The target is a VanZ like family protein from Lysobacter.

Target sequence: MSVPAGDPAHWLRPFRRPALWCSGWAVLFALVATGSLLPASNVPSMPVPGLDKLQHFLGYATLSAYGVMLFGRMRPQALAAALVVAFGVGVEWAQGAVTADRNPEAADAMANALGALAGLLLASTPVAPWLQRLDGRLFPPRQRPERD

Starting binder: DYDDDDDDWDRLEDLLNDLRRRLFDDDDDDDADEEAAAYFLKILYAFFRIIKKNFKAVVKLLSAATGLDEEKVAKNVKKYLKVIADALQ

Co-folded model of the target and the binder:
């Protein structure tokens, strides 16, 4: 009973445009990876030391919250947050391997994980169905095929 | 005090001990896929331990960040950590 041999489509909320919103999530992952892997000489300086950790926290909270908005069930939502954490570990490792002037930091990895958990907690708030409601507003019910 | 909920922590502790046993007691060199998975799981285990050790502070932080009250945050964090740990078993 631990795993229904579920079609992944049963994990998603019933979007009118599911590929659109899933693509948006992939783009967010790519943007975070790109920003995290830029050389430090190309990154604007941070005037406050704690701001860097806040950016990690909020960025990863956004990734995880998006997963909450994509999936309507608790298990896929939790696994999406775990994926966000795994992504953050990989990005921190890659920073050490790819950017000679950036050092991976354990505190950044922890900020990422706490952010992912914060985003997951939004599953119990009105934020969780927000993307589905936006999808419904942007793509109203079929009223067109015969009206031309 | 919500950091002393014994039943939720007991269940989570059992799952974490099983995970620790898998990761650290089987010190065989299996293959590259097993080694990469073990690396991620060891880091995830460390996150679980840090969250448990600092649970009151974590709950306060997450409550401030989400706007949820601390009791609800504490309950949901334990629940989600259990779901993740169970899925990794």
């Amino acid at each position: 009973m631990s795993v229904p041999a579920g079609d992944p489509a049963h994990w998603l909320r019933p979007f009118r445009r599911p590929a659109l919103w899933c693509s948006g999530w992939a783009v967010l992952f790519a943007l975070v990876a790109t920003g995290s892997l830029l050389p430090a000489s190309n990154v604007p300086s941070m005037p406050v030391p704690g701001l860097d950790k806040l950016q990690h926290f909020l960025g990863y909270a956004t990734l995880s919250a998006y997963g909450v908005m994509l999936f309507g069930r608790m298990r896929p939502q939790a696994l999406a947050a775990a994926l966000v954490v795994a992504f953050g570990v990989g990005v921190e490792w890659a920073q050490g391997a790819v950017t000679a002037d950036r050092n991976p930091e354990a505190a950044d990895a922890m900020a990422n994980a706490l952010g992912a958990l914060a985003g997951l907690l939004l599953a119990s708030t009105p934020v969780a169905p927000w993307l589905q409601r936006l999808d419904g507003r942007l793509f109203p019910p079929r009223q067109r095929p015969e009206r031309d | 005090d919500y950091d002393d909920d014994d039943d939720d922590w007991d269940r989570l502790e059992d799952l974490l001990n099983d995970l620790r046993r898998r990761l650290f007691d089987d010190d065989d060199d299996d293959d590259a896929d097993e080694e990469a998975a073990a690396y991620f799981l060891k880091i995830l285990y460390a996150f679980f331990r840090i969250i448990k050790k600092n649970f009151k502070a974590v709950v306060k932080l997450l409550s401030a960040a989400t706007g949820l009250d601390e009791e609800k945050v504490a309950k949901n964090v334990k629940k989600y950590l259990k779901v993740i740990a169970d899925a990794l078993q």

Nothing here was measured: all structures and effects on binding are a model's predictions.

The starting binder is the first parent. Changing its lysine 79 to tryptophan, tyrosine 80 to isoleucine, valine 83 to phenylalanine and isoleucine 84 to phenylalanine gives a far poorer predicted binder. These helix 3 positions cover target Met74, Arg75, Ala78, Leu120 and Leu121 in the parent, but the mutant cannot be placed reliably. Three new aromatic side chains may crowd this patch.

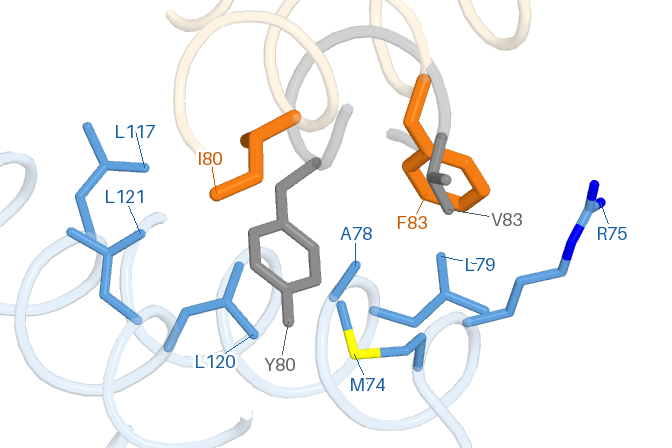
Tyrosine 80 to isoleucine and valine 83 to phenylalanine by target Met74, Ala78 and Leu120, with old side chains gray, new ones orange and target residues blue. Dashes in these pictures mark polar contacts in a single prediction; the text counts only contacts that most of the models share.

Phenylalanine 40 to tyrosine, aspartate 86 to glycine and alanine 87 to leucine make the design much less likely to bind, by the model. The parent's Phe40 rests on target Ala86, its Asp86 grazes Arg75 and its Ala87 meets Leu79. The mutant's placement is uncertain, perhaps because a hydroxyl suits the nonpolar surface poorly or glycine loosens helix 3.

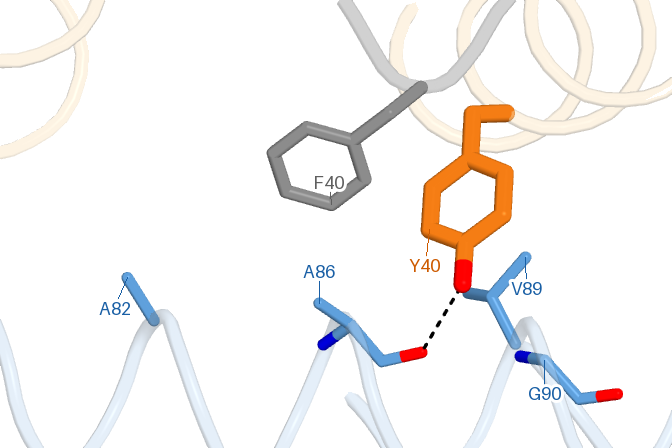
Phenylalanine 40 to tyrosine near target Ala86 and Val89.

Leucine 62 to valine with asparagine 76 to valine is computed to be strongly unfavorable. Leu62, in helix 2, sits among target Phe57, Leu117, Ala118 and Leu121, while Asn76 hydrogen-bonds to target Ser124. No dependable complex emerges. Valine has less reach than leucine and no polar group to replace that of asparagine.

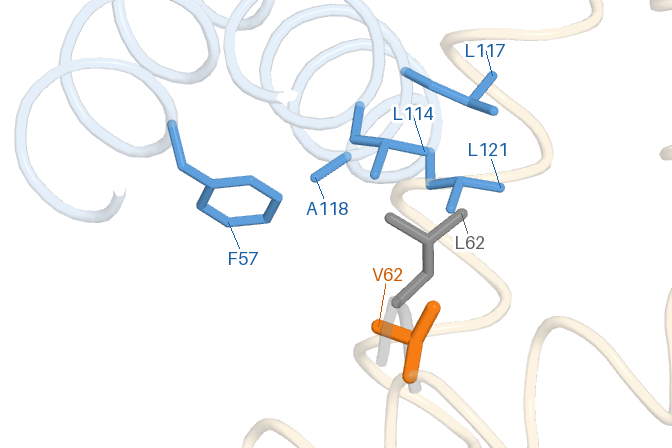
Leucine 62 to valine, overlaid on the parent's pose, near target Phe57, Leu117 and Leu121.

Phenylalanine 47 to methionine and leucine 62 to asparagine are expected to reduce affinity sharply. The parent's Phe47 spans target Val85, Ala109, Met110 and Ala113, and the model finds no clear position for the mutant. Putting a polar amide into the hydrophobic site around Leu62 is a plausible cause.

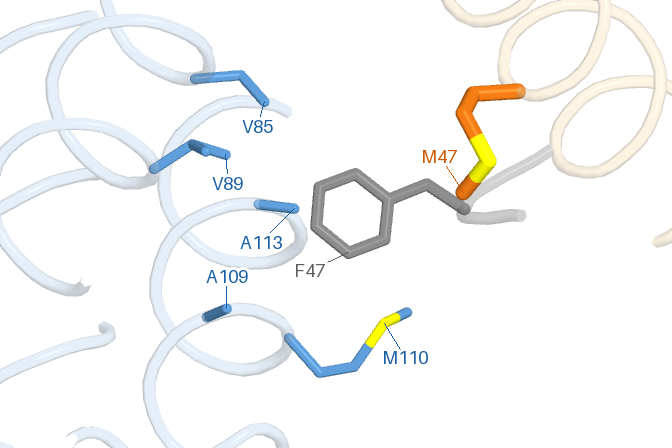
Phenylalanine 47 to methionine, overlaid on the parent's pose, near target Val85, Met110 and Ala113.

Combining leucine 61 to valine, leucine 62 to arginine, alanine 65 to glycine and valine 73 to isoleucine yields a much poorer predicted binder. Leu61, Leu62 and Ala65 surround target Phe57 in the parent, and Val73 brushes Leu121. The binding mode becomes unresolved, possibly because smaller side chains and a charge disrupt the cluster.

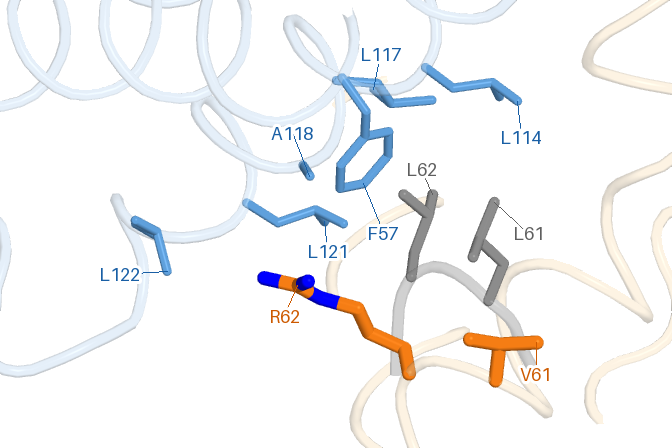
Leucine 62 to arginine and leucine 61 to valine, overlaid on the parent's pose, near target Phe57 and Leu117.

With leucine 44 to valine and phenylalanine 47 to isoleucine, the design is far more likely to bind, by the model, and becomes the parent. Val44 touches target Ala86, where Leu44 had no lasting partner. Ile47 keeps target Val85 and Met110 but gives up Ala109 and Ala113. Binder Trp9, in helix 1, now reaches target Ala106, Ala107 and Met110, although some contacts with Phe57, Leu122 and Met74 go. The smaller side chains may let the helices settle differently.

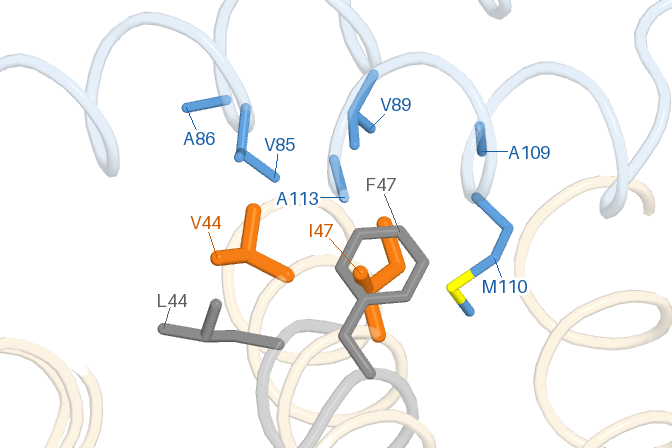
Phenylalanine 47 to isoleucine and leucine 44 to valine by target Val85, Ala86 and Met110.

Isoleucine 43 to alanine, leucine 68 to tyrosine, lysine 72 to phenylalanine and tyrosine 80 to histidine are computed to be very unfavorable together. In the parent, Ile43 meets target Val89, Leu68 meets Leu121 and Thr125, Lys72 hydrogen-bonds to the Ser124 backbone, and Tyr80 covers Met74, Leu120 and Leu121. The mutant has no trustworthy placement, and lost hydrophobic cover or the missing hydrogen bond could be responsible.

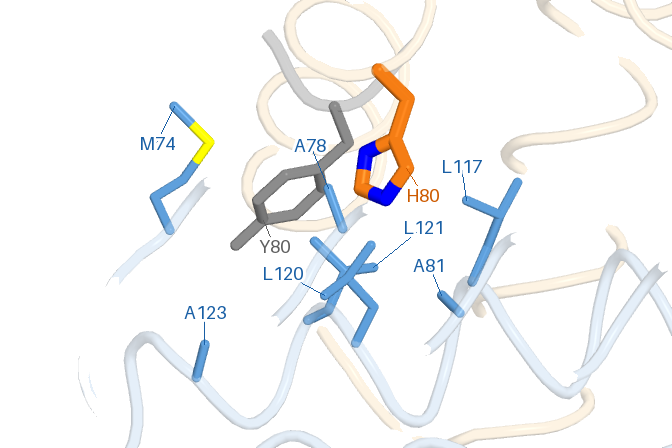
Tyrosine 80 to histidine, overlaid on the parent's pose, near target Met74, Leu120 and Leu121.

A large drop in affinity is expected from leucine 16 to tyrosine, isoleucine 51 to valine and valine 58 to methionine. The binder shifts, and all three positions leave their target partners: Ala106 for Leu16, Met110, Leu114 and Leu117 for Ile51, and Leu114 for Val58. Helix 1 also loses hydrogen bonds to target Trp93 and Asn103. The new residues remain largely hydrophobic, so shape may be the issue.

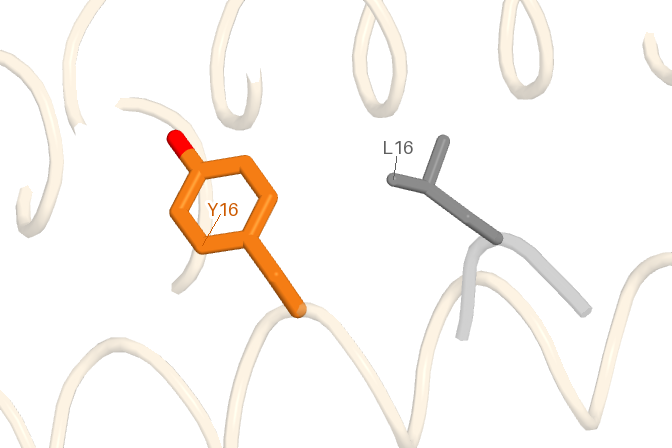
Leucine 16 to tyrosine, with the parent overlaid on the new pose and no target residue close enough to draw.

Arginine 20 to glutamine plus tyrosine 45 to lysine makes a far poorer predicted binder. Arg20 lies against target Gly96 and Pro104 and hydrogen-bonds to Asn103. Gln20 keeps none of this, and position 45 is free of the target before and after. The binder moves and its Trp9 disengages despite gains elsewhere, suggesting that Arg20 helps hold helix 1 down in this parent.

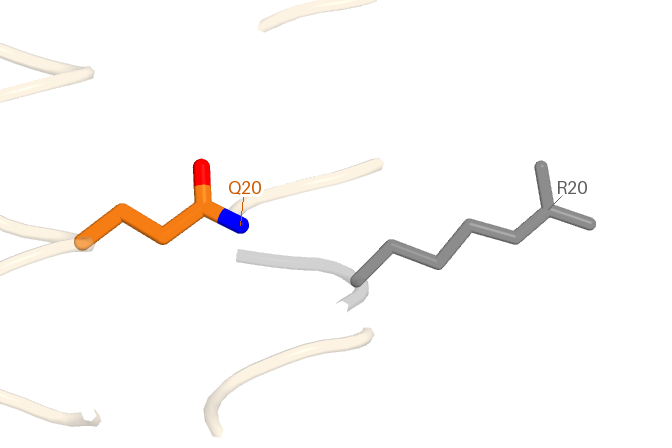
Arginine 20 to glutamine, with the parent overlaid on the new pose and no target residue within drawing range.

The mutant with tryptophan 9 to phenylalanine, arginine 20 to tryptophan and leucine 23 to phenylalanine is less likely to bind, by the model. All three helix 1 positions come away from the target, including Leu23 from Trp93 and Ala97. Binder Ala36 and Tyr39 take up target Trp93, apparently without making good the loss.

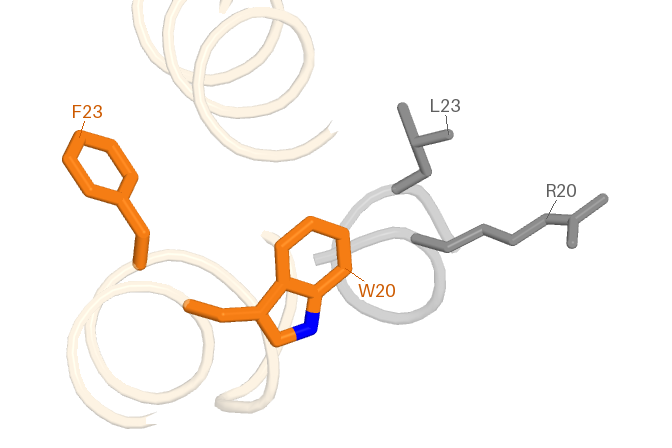
Arginine 20 to tryptophan and leucine 23 to phenylalanine, with the parent overlaid on the new pose and no target residue nearby.

Leucine 19 to phenylalanine, arginine 20 to glutamate and isoleucine 50 to tryptophan are expected to reduce affinity. Trp50 keeps target Met110 and adds Leu114, but the binder shifts. Position 19 loses its contact and backbone hydrogen bond with target Trp93, position 20 loses Asn103, and binder Trp9 lets go. The release of helix 1 may outweigh the added packing.

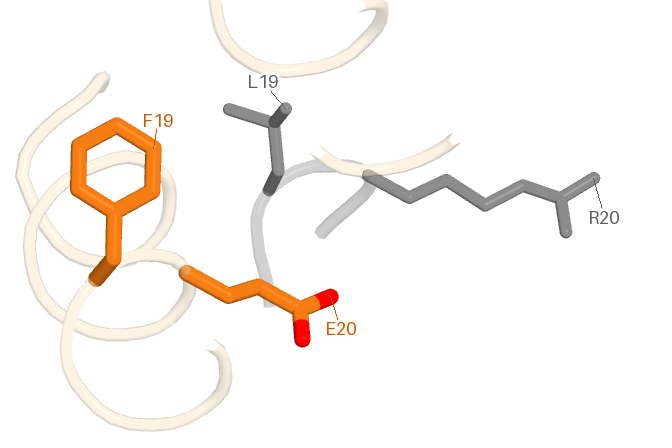
Arginine 20 to glutamate and leucine 19 to phenylalanine, with the parent overlaid on the new pose and no target residue in range.

Alanine 36 to leucine, valine 44 back to leucine, asparagine 76 to arginine and lysine 82 to isoleucine give a better predicted binder, which becomes the parent. Asn76 only skims target Leu121 and Ser124, whereas Arg76 lies along the first and hydrogen-bonds to the second, a plausible gain from its long stem and polar tip. Position 44 trades target Ala86 for Val85, and positions 36 and 82 still lack stable partners. Binder Tyr39 gains target Trp93, while binder Trp9 detaches, so its contacts appear dispensable.

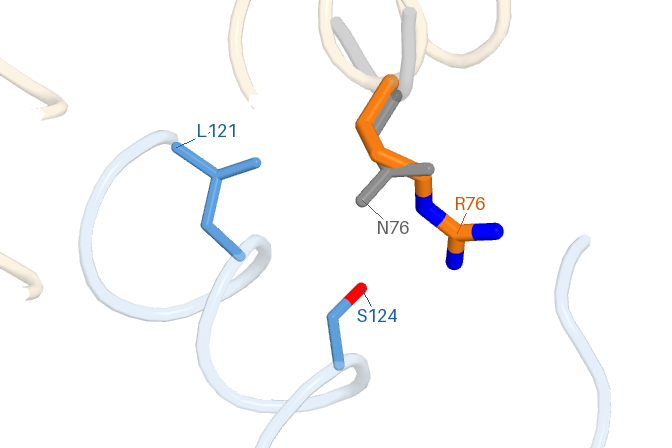
Asparagine 76 to arginine beside target Leu121 and Ser124.

Phenylalanine 40 to isoleucine, isoleucine 50 to threonine and lysine 79 to alanine are computed to be favorable and are carried forward. Ile40 retains target Ala86 and Val89 but not Gly90, Thr50 still meets Met110, and Ala79 is only faintly in touch with Met74. Binder Leu36 now reaches target Trp93. Less bulk may allow a closer fit, though the mutations cannot be separated.

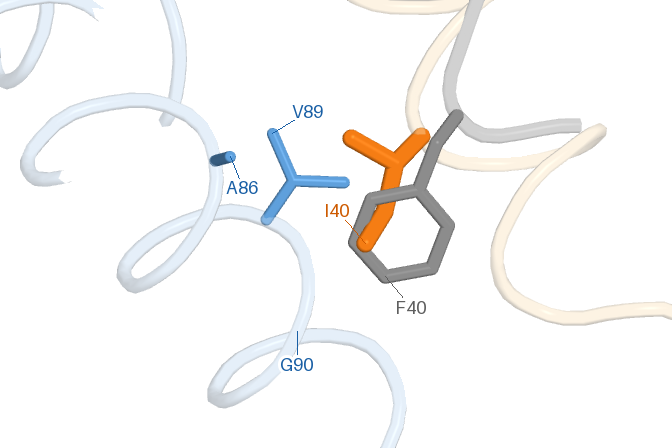
Phenylalanine 40 to isoleucine beside target Ala86, Val89 and Gly90.

Tyrosine 39 to phenylalanine with leucine 68 to phenylalanine is a poorer predicted binder. Both positions keep their target partners, Val89 and Trp93 for the first and Leu121 and Thr125 for the second. However, binder Arg76 loses its hydrogen bond to Ser124, Val77 leaves Leu121 and Ile51 leaves Met110. A ring in the loop at position 68 may nudge helix 3 away.

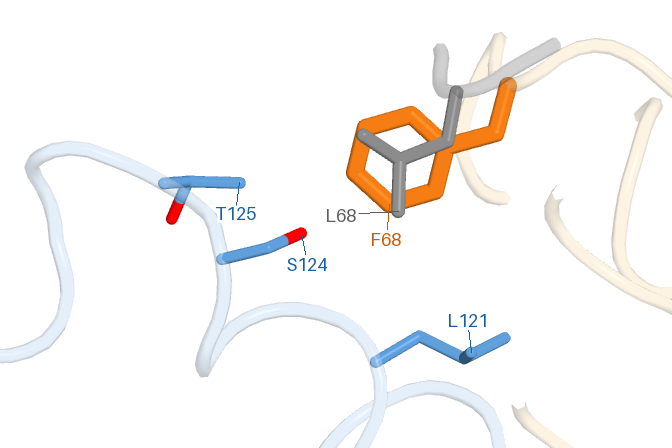
Leucine 68 to phenylalanine beside target Leu121, Ser124 and Thr125.

Isoleucine 47 to arginine, threonine 66 to phenylalanine and tyrosine 80 to isoleucine leave the design far less likely to bind, by the model. The parent's Ile47 faces target Ala113, its Thr66 faces Ala118 and Leu121, and its Tyr80 faces Met74 and Leu120. No convincing complex forms. A buried charge, crowding at position 66 or loss of the tyrosine ring could each contribute.

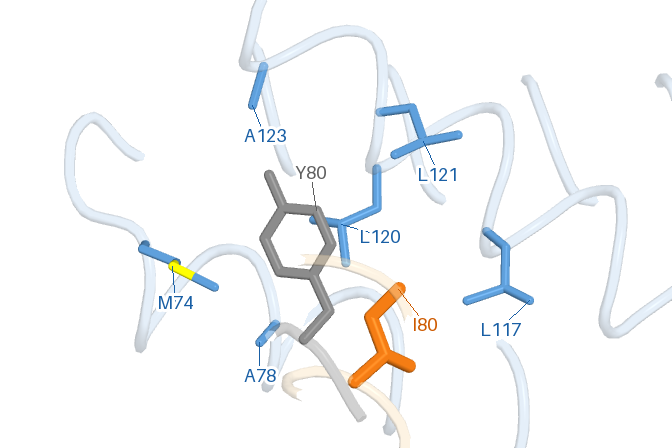
Tyrosine 80 to isoleucine near target Met74 and Leu120.

Reduced affinity is expected for leucine 36 to asparagine, leucine 44 to glutamine and leucine 61 to lysine. Position 36 loses target Trp93, position 61 loses Leu114, and position 44 moves from Val85 to Ala86. Polar side chains probably match these hydrophobic partners less well than leucine does.

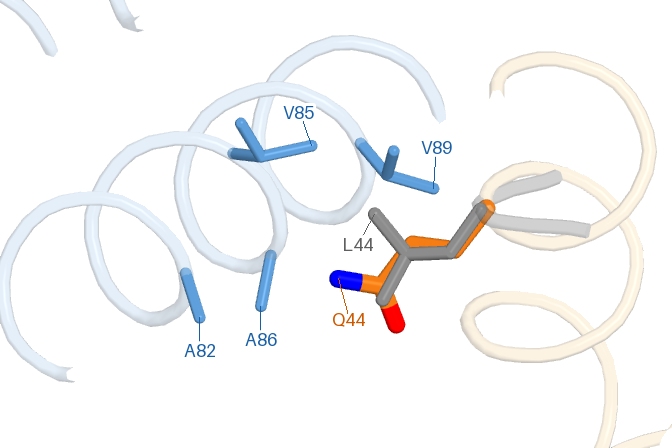
Leucine 44 to glutamine near target Val85 and Ala86.

The best design is the parent carrying Leu36, Ile40, Ile47, Thr50, Arg76, Ala79 and Ile82. It is a far better predicted binder than the start, with a confidently modelled interface.

Final binder: DYDDDDDDWDRLEDLLNDLRRRLFDDDDDDDADEELAAYILKILYAIFRTIKKNFKAVVKLLSAATGLDEEKVAKRVKAYLIVIADALQ

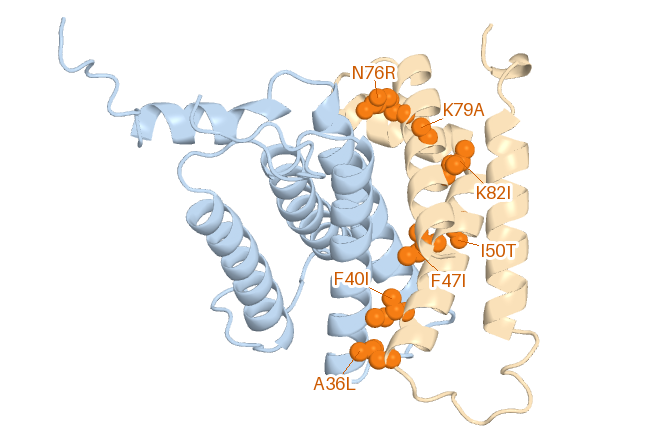
The final complex, with the target pale blue, the binder pale orange and side chains that differ from the start as orange spheres.

The predictions favor a mostly hydrophobic face on binder helices 2 and 3. Leu36 and Tyr39 cover target Trp93, while the medium aliphatic side chains at binder positions 40, 43, 44, 47 and 51 follow target Val85, Ala86, Val89, Met110 and Ala113. Threonine is tolerated at position 50. Binder Val58, Leu61, Leu62, Ala65, Thr66 and Leu68 fit the patch formed by target Phe57, Leu114, Leu117, Ala118 and Leu121. In helix 3, Val73 and Val77 meet target Leu121, the Tyr80 ring covers Met74 and Leu120, and Val83 and Ile84 meet Ala78. Polar residues serve where they have partners: binder Arg76 hydrogen-bonds to target Ser124, and binder Asp86 forms a salt bridge with target Arg75.

The model disfavors mutants that replace Leu62 or Tyr80, put a charge at position 47 or 61, or add aromatic bulk at 66, 68, 83 or 84. Replacing Arg20 also fares poorly while helix 1 is engaged, although that helix is outside the final interface. Every mutant combines several mutations, so these preferences for single positions remain inferences.